# Side-chain swaps in a minibinder against pyridoxamine 5'-phosphate oxidase

The target was pyridoxamine 5'-phosphate oxidase from Streptomyces, and the binder was a 64-residue miniprotein. All structures and outcomes here were computed, and none was tested in the laboratory.

Target sequence: MFQNDAFRALDRQECLRLLAKVPVGRVVYTRQALPAVLPINFALDTDASVLLHTSPDSDLVRAIDGVVVAFEADEFDAATRSGWSVVVTGRATLVTDPVENERLSQIGPSSWMPLRDPVFVRIESEMVTGRELRGTRATR

Starting design: MSEEELLELFEKYFKKYGEKGNFKEFKKALMEKFGEDNKVDEYEFLWVLERFLRKRGLSFSDLS

The two are predicted to dock like this:
Amino acid sequence: MFQNDAFRALDRQECLRLLAKVPVGRVVYTRQALPAVLPINFALDTDASVLLHTSPDSDLVRAIDGVVVAFEADEFDAATRSGWSVVVTGRATLVTDPVENERLSQIGPSSWMPLRDPVFVRIESEMVTGRELRGTRATR
Amino acid sequence: MSEEELLELFEKYFKKYGEKGNFKEFKKALMEKFGEDNKVDEYEFLWVLERFLRKRGLSFSDLS
């Protein structure tokens, strides 16, 4: 058992705080009966759900709307051999309510690529798990 | 657009803006360039950009 010297399980609040520090993660889903992974801009909403901002024409939106998916984000520093990773598992839904779309367009994730007519997808934070690696000193 | 062509454009704009610490201008230049033509897959763009930044010890959060 190698827990508690350099490698630590994170609780929900710690995971959510870390997710707020990065703007890009990976959505993990099933495409044609095989696992698929795509990088994507994201942000957290006030209810701790993950908001994705992407093209309406993408195969991704069609594949994940109404389906349970995973979302992963991480940040590692090779020099200090430290970092973290967090996985959110929950149901993904396309945001269709015009009031919600207006609110999200004012506060939601900024795309790194200009998208024509982008849409928002919400992943409920039904299960949030994470691990932290402490580089040069053990956590006790 | 190929991964190699993307990397060449990222290097061009990073030399012009990013090496001087002008990360907002770097992001703006990329968005303007790729918004004009819209021939780049959004997921490929993010894959390649992430690798480009990591080789320089940077992440997307450094450019936010």

The starting design met the target mainly through its third helix. There, Tyr43 and Leu46 covered a nonpolar patch formed by target Leu38, Pro39, Ile40 and Leu60. Binder Glu42 hydrogen-bonded to target Thr54, and binder Glu50 formed a salt bridge with target Arg26. Binder Lys27, Phe45, Leu49, Phe60 and Leu63 gathered around target Trp112.

Each new design was made from the best one so far, called the parent, and compared with it. All swaps were in the binder.

Design 1. With alanine in place of Glu42 and methionine in place of Glu50, the design scored below the parent. The glutamates had supplied the hydrogen bond to target Thr54 and the salt bridge to target Arg26, which neither nonpolar replacement could reproduce. No reliable pose emerged, so this explanation is an inference.

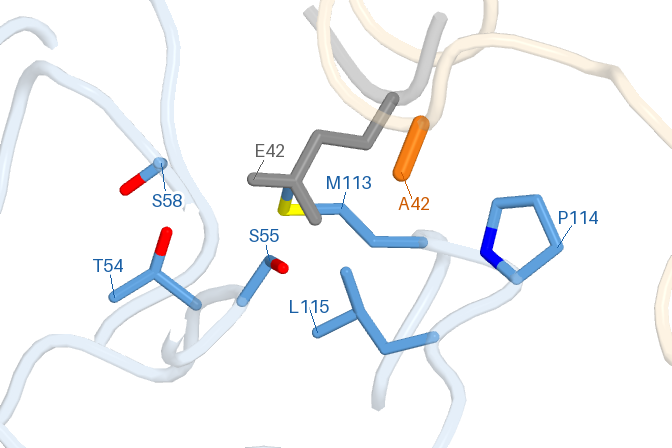
Alanine (orange) in place of binder Glu42 (gray), with target residues including Thr54 and Leu115 in blue. Only one of the repeated predictions is pictured each time, with dashes for its possible hydrogen bonds; the text counts only contacts that most of the models share.

Design 2. Glutamate in place of Leu46 and leucine in place of Phe60 scored below the parent. Leu46 had rested on target Pro39 and Ile40, and Phe60 on target Pro23, Val24 and Trp112. The new placement was uncertain, but burying a charge or shrinking a hydrophobic side chain could each have been costly.

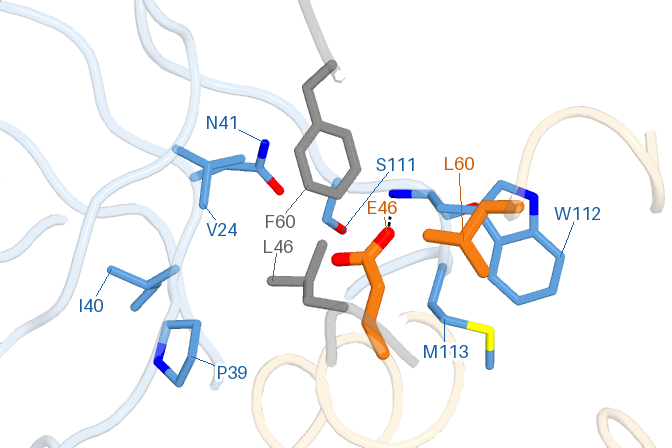
Glutamate in place of Leu46 and leucine in place of Phe60, with target Val24, Pro39, Ile40 and Trp112.

Design 3. This design carried isoleucine in place of Trp47 and phenylalanine in place of Leu49, and it scored below the parent. The original residues had touched target Pro39 and Trp112, respectively. Both replacements were hydrophobic, which suggested a problem of shape, although no dependable pose confirmed it.

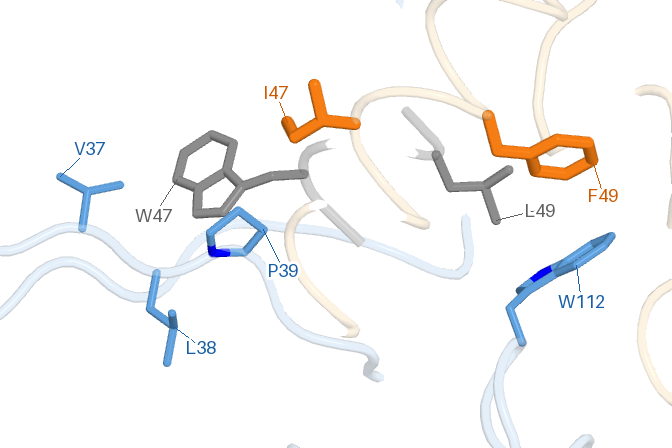
Isoleucine in place of Trp47 and phenylalanine in place of Leu49, with target Pro39 and Trp112.

Design 4. Glutamate in place of Tyr43, together with asparagine in place of Arg56, scored below the parent and left the pose unresolved. Tyr43 had lain against target Leu38, Ser58 and Leu60 and hydrogen-bonded to target Thr54 and Ser58. Arg56 had made no lasting contact, so trading the ring for a charge was the likelier cause.

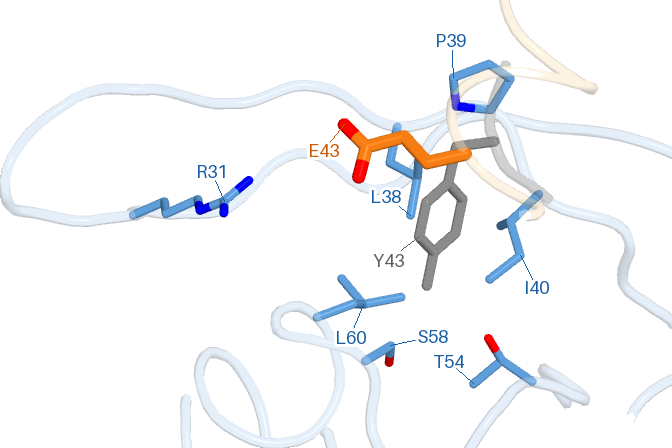
Glutamate in place of Tyr43, with target Leu38, Thr54, Ser58 and Leu60.

Design 5. Given threonine in place of Ser59 and leucine in place of Phe60, the binder scored below the parent. Ser59 had only grazed target Glu75, whereas Phe60 had spanned target Pro23, Val24 and Trp112. Leucine may have covered that surface less well, but its contacts could not be established.

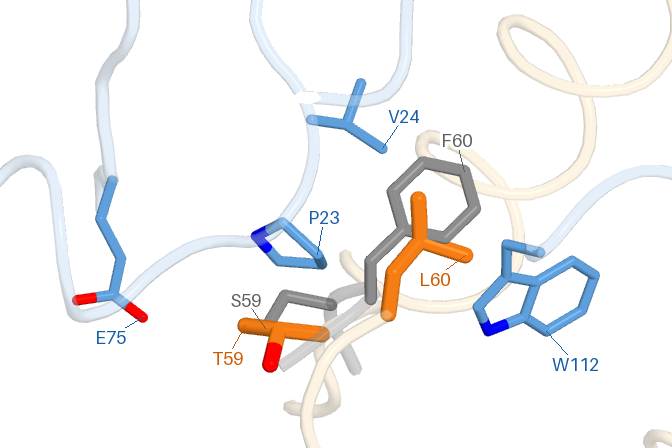
Leucine in place of Phe60 and threonine in place of Ser59, with target Pro23, Val24, Glu75 and Trp112.

Design 6. Isoleucine in place of Phe45 and asparagine in place of Leu63 scored below the parent, with no clear placement. Both original residues had pressed against target Trp112, and Phe45 also against target Met113. A smaller branched side chain and a polar amide probably made poorer surroundings for the tryptophan ring.

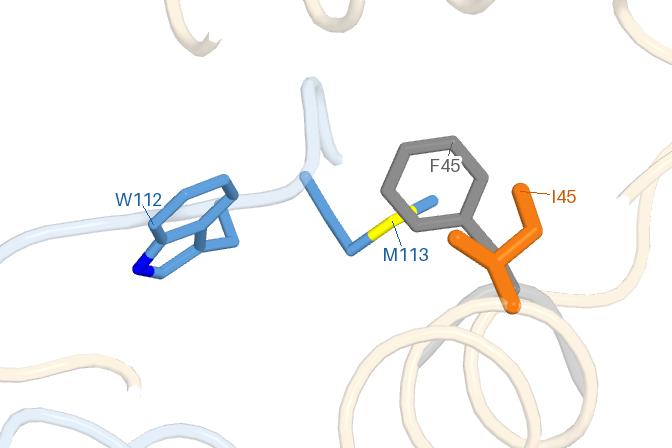
Isoleucine in place of Phe45, with target Trp112 and Met113.

Design 7. The swaps were lysine in place of Leu46 and tryptophan in place of Phe60, and the result scored below the parent. The pose was doubtful. Lysine would have brought a charge to target Pro39 and Ile40, while tryptophan may have been too bulky beside target Val24 and Trp112.

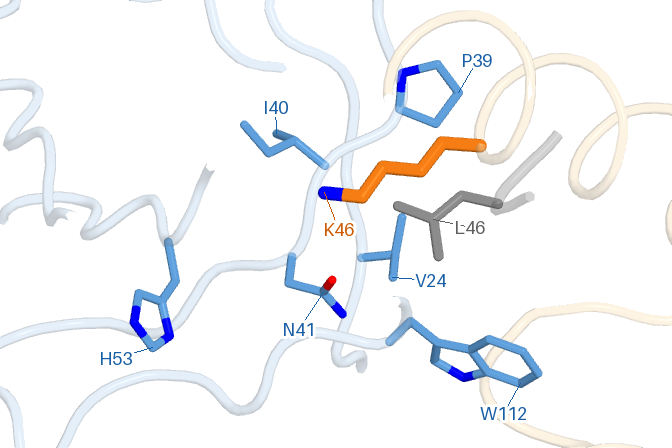
Lysine in place of Leu46, with target Val24, Pro39 and Ile40.

Design 8. Arginine in place of Leu49 and valine in place of Phe60 scored below the parent. Both swaps altered neighbours of target Trp112, one adding charge and the other removing a ring. Poorer hydrophobic packing was a plausible cause, though the binder could not be placed with confidence.

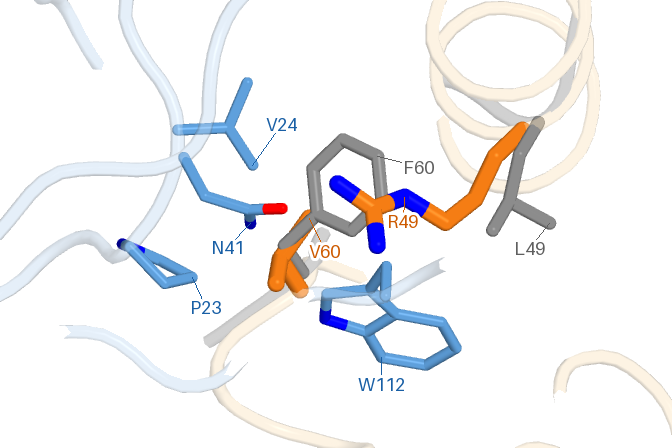
Valine in place of Phe60 and arginine in place of Leu49, laid onto the parent's pose, with target Pro23, Val24 and Trp112.

Design 9. Phenylalanine in place of Met31, leucine in place of Val40 and asparagine in place of Glu42 together scored below the parent. The original residues had lined a target loop, touching its Pro114, Met113 and Leu115, respectively. Crowding there or a lost hydrogen bond to target Thr54 might have been responsible, but the pose was too uncertain to tell.

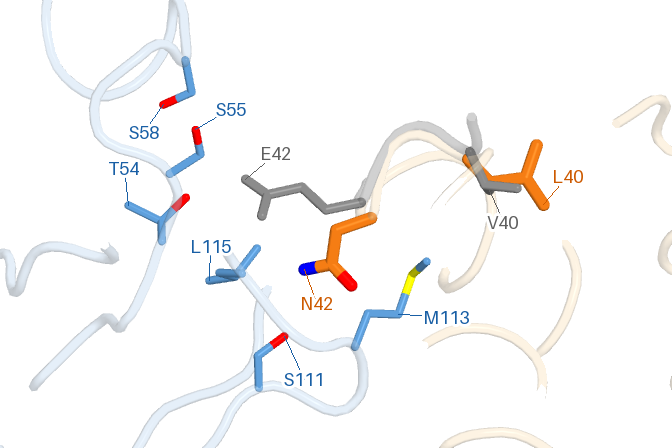
Asparagine in place of Glu42 and leucine in place of Val40, with target Thr54, Met113 and Leu115.

Design 10. With arginine in place of Lys27 and glycine in place of Met31, the design scored far above the parent and replaced it. Arginine lay against target Trp112, as lysine had. Glycine only brushed target Trp112, Met113 and Pro114, giving up methionine's packing on the proline, while binder Leu46 gained contact with target Val24. Less bulk may have let the binder settle better, or arginine's flat end may have suited the tryptophan ring. Neither swap was tested alone.

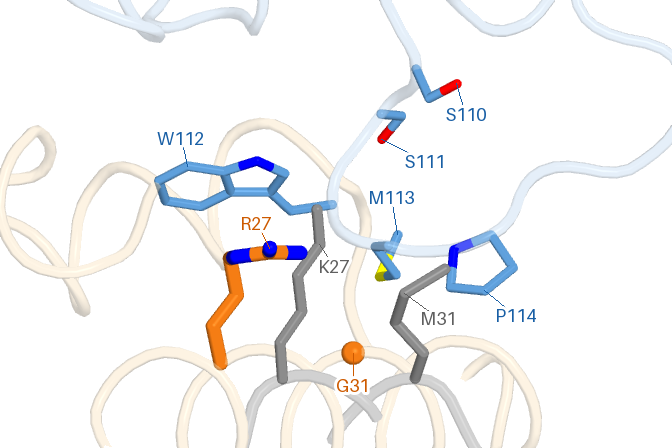
Arginine in place of Lys27 and glycine in place of Met31, with target Trp112, Met113 and Pro114.

Design 11. Proline in place of Asn38, phenylalanine in place of Tyr43 and lysine in place of Arg51 scored above the parent, and all were kept. Lacking a hydroxyl, the ring lost its hydrogen bonds to target Thr54 and Ser58. It stayed on the nonpolar patch, touching target Pro39 instead of Ile40, and binder Glu42 gained a hydrogen bond to the backbone of target Ser55. The hydroxyl thus seemed dispensable. The other two positions made no persistent contact before or after, but could have contributed indirectly.

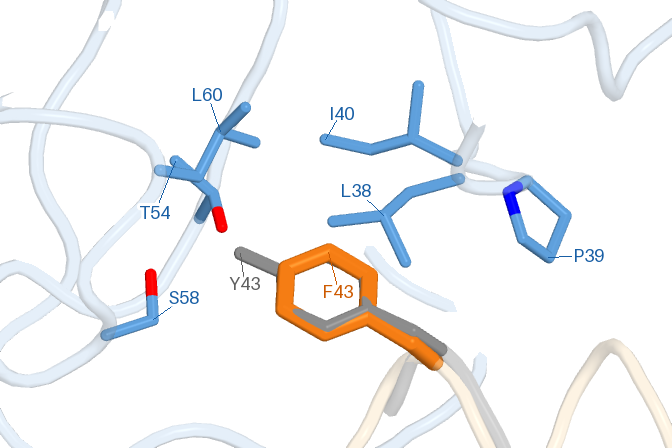
Phenylalanine in place of Tyr43, with target Leu38, Pro39, Ser58 and Leu60.

Design 12. A design with isoleucine in place of Glu42, tyrosine in place of Phe43 and isoleucine in place of Leu49 scored far below the parent and had no trustworthy pose. Earlier parents had tolerated the tyrosine. Suspicion therefore fell on losing glutamate's hydrogen bonds to target Thr54 and Ser55, or on altered packing against target Trp112.

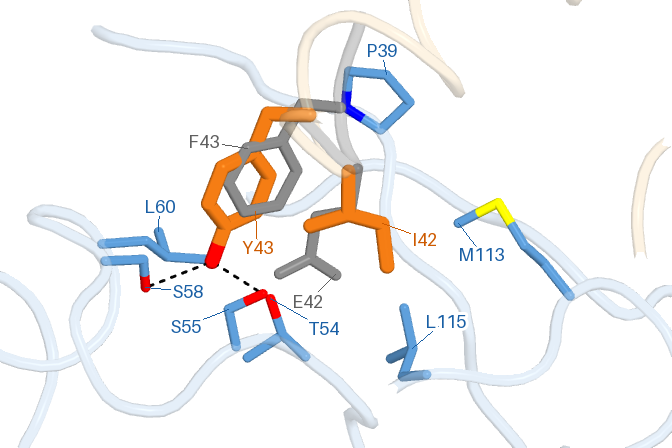
Tyrosine in place of Phe43 and isoleucine in place of Glu42, with target Thr54, Ser55, Ser58 and Leu60.

Design 13. Lysine in place of Arg27 and glycine in place of Glu42 scored far below the parent, leaving the new contacts unknown. Glycine had no side chain to reach target Thr54, Ser55 or Leu115, and may also have loosened the helix. Restoring lysine beside target Trp112 could have added to the loss.

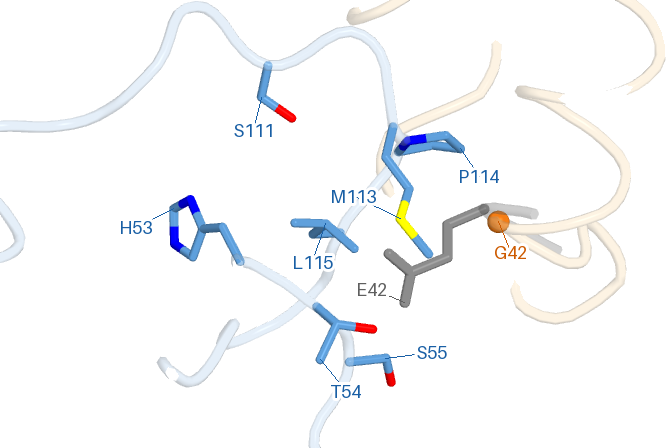
Glycine in place of Glu42, with target Thr54, Ser55 and Leu115.

Design 14. When glycine in place of Glu42 was paired with asparagine in place of Phe45, the design scored far below the parent. No convincing pose was found. The likely costs were the hydrogen bonds to target Thr54 and Ser55 and the aromatic cover over target Trp112 and Met113.

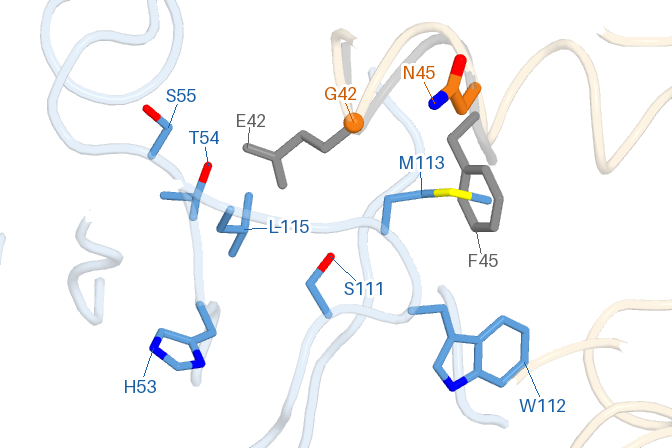
Glycine in place of Glu42 and asparagine in place of Phe45, with target Thr54, Trp112 and Met113.

Design 15. Threonine in place of Glu44 and alanine in place of Trp47 scored above the parent and were carried forward. By this stage Trp47 only skimmed target Pro39, as did alanine, and position 44 had no stable contact in either form. Binder Phe43 gained packing against target Ile40, perhaps because trimming a bulky neighbour let the helix adjust.

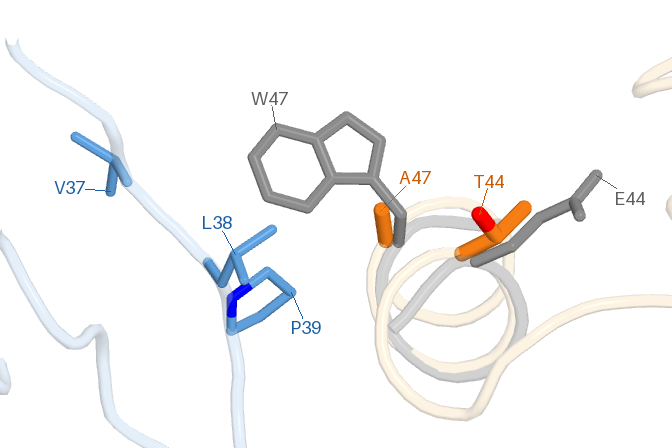
Alanine in place of Trp47 and threonine in place of Glu44, with target Val37, Leu38 and Pro39.

Design 16. With valine in place of Phe34 and glutamate in place of Asp41, the design scored above the parent and succeeded it. Valine kept phenylalanine's contact with target Met113, and both acidic side chains touched that residue only lightly. The contacts did not explain the gain.

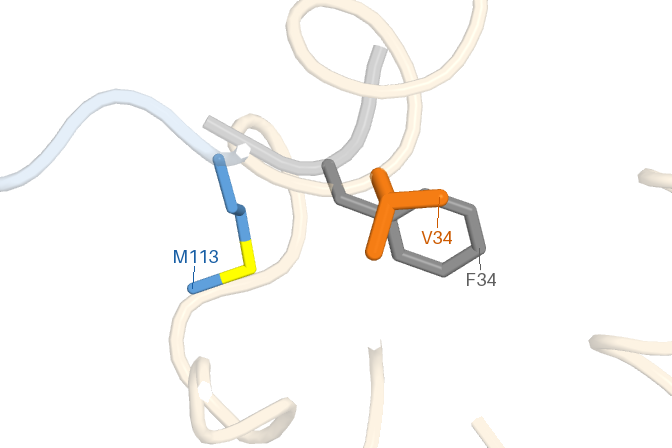
Valine in place of Phe34, with target Met113.

Design 17. Leucine in place of Val34 and lysine in place of Leu46 scored far below the parent, without a settled pose. Position 34 had already accommodated both a larger and a smaller side chain against target Met113. The likelier problem was lysine's charge, where leucine had covered target Val24, Pro39 and Ile40.

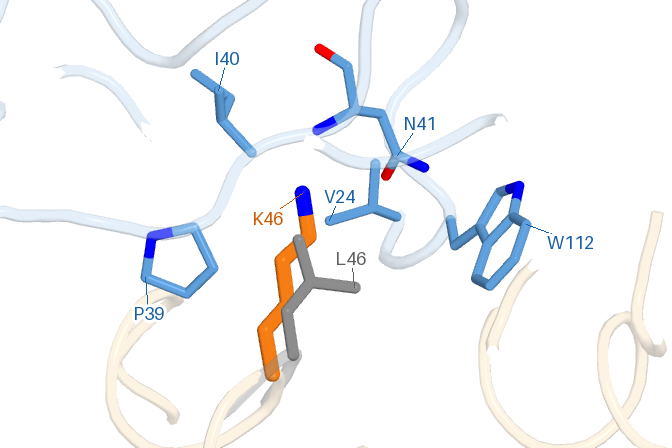
Lysine in place of Leu46, laid onto the parent's pose, with target Val24, Pro39 and Ile40.

The best overall was design 16, which also carried the swaps from designs 10, 11 and 15. It scored far above the starting design, and its interface was predicted with confidence.

Final design: MSEEELLELFEKYFKKYGEKGNFKEFRKALGEKVGEDPKVEEFTFLAVLEKFLRKRGLSFSDLS

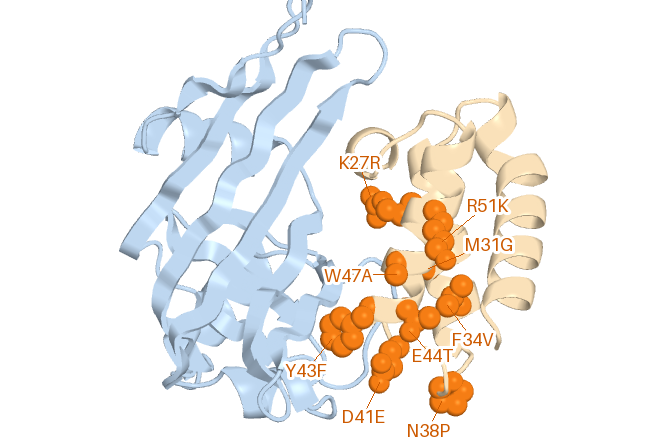
The final complex, with the target in pale blue, the binder in pale orange and the side chains that differ from the start as orange spheres.

The predictions favored a binder that surrounded target Trp112 with Arg27 and the hydrophobic Phe45, Leu49, Phe60 and Leu63. They also favored an aromatic ring at binder position 43 and leucine at 46, covering target Val24, Leu38, Pro39, Ile40 and Leu60. Among the polar contacts, binder Glu42 hydrogen-bonded to target Thr54, Ser111 and the Ser55 backbone, and binder Glu50 paired with target Arg26.

Smaller side chains at binder positions 31, 34 and 47 accompanied gains. The predictions disfavored designs that replaced Glu42, Phe45 or Phe60, or put a charge at position 43, 46 or 49. Because every design combined swaps, these preferences for individual positions remain inferences.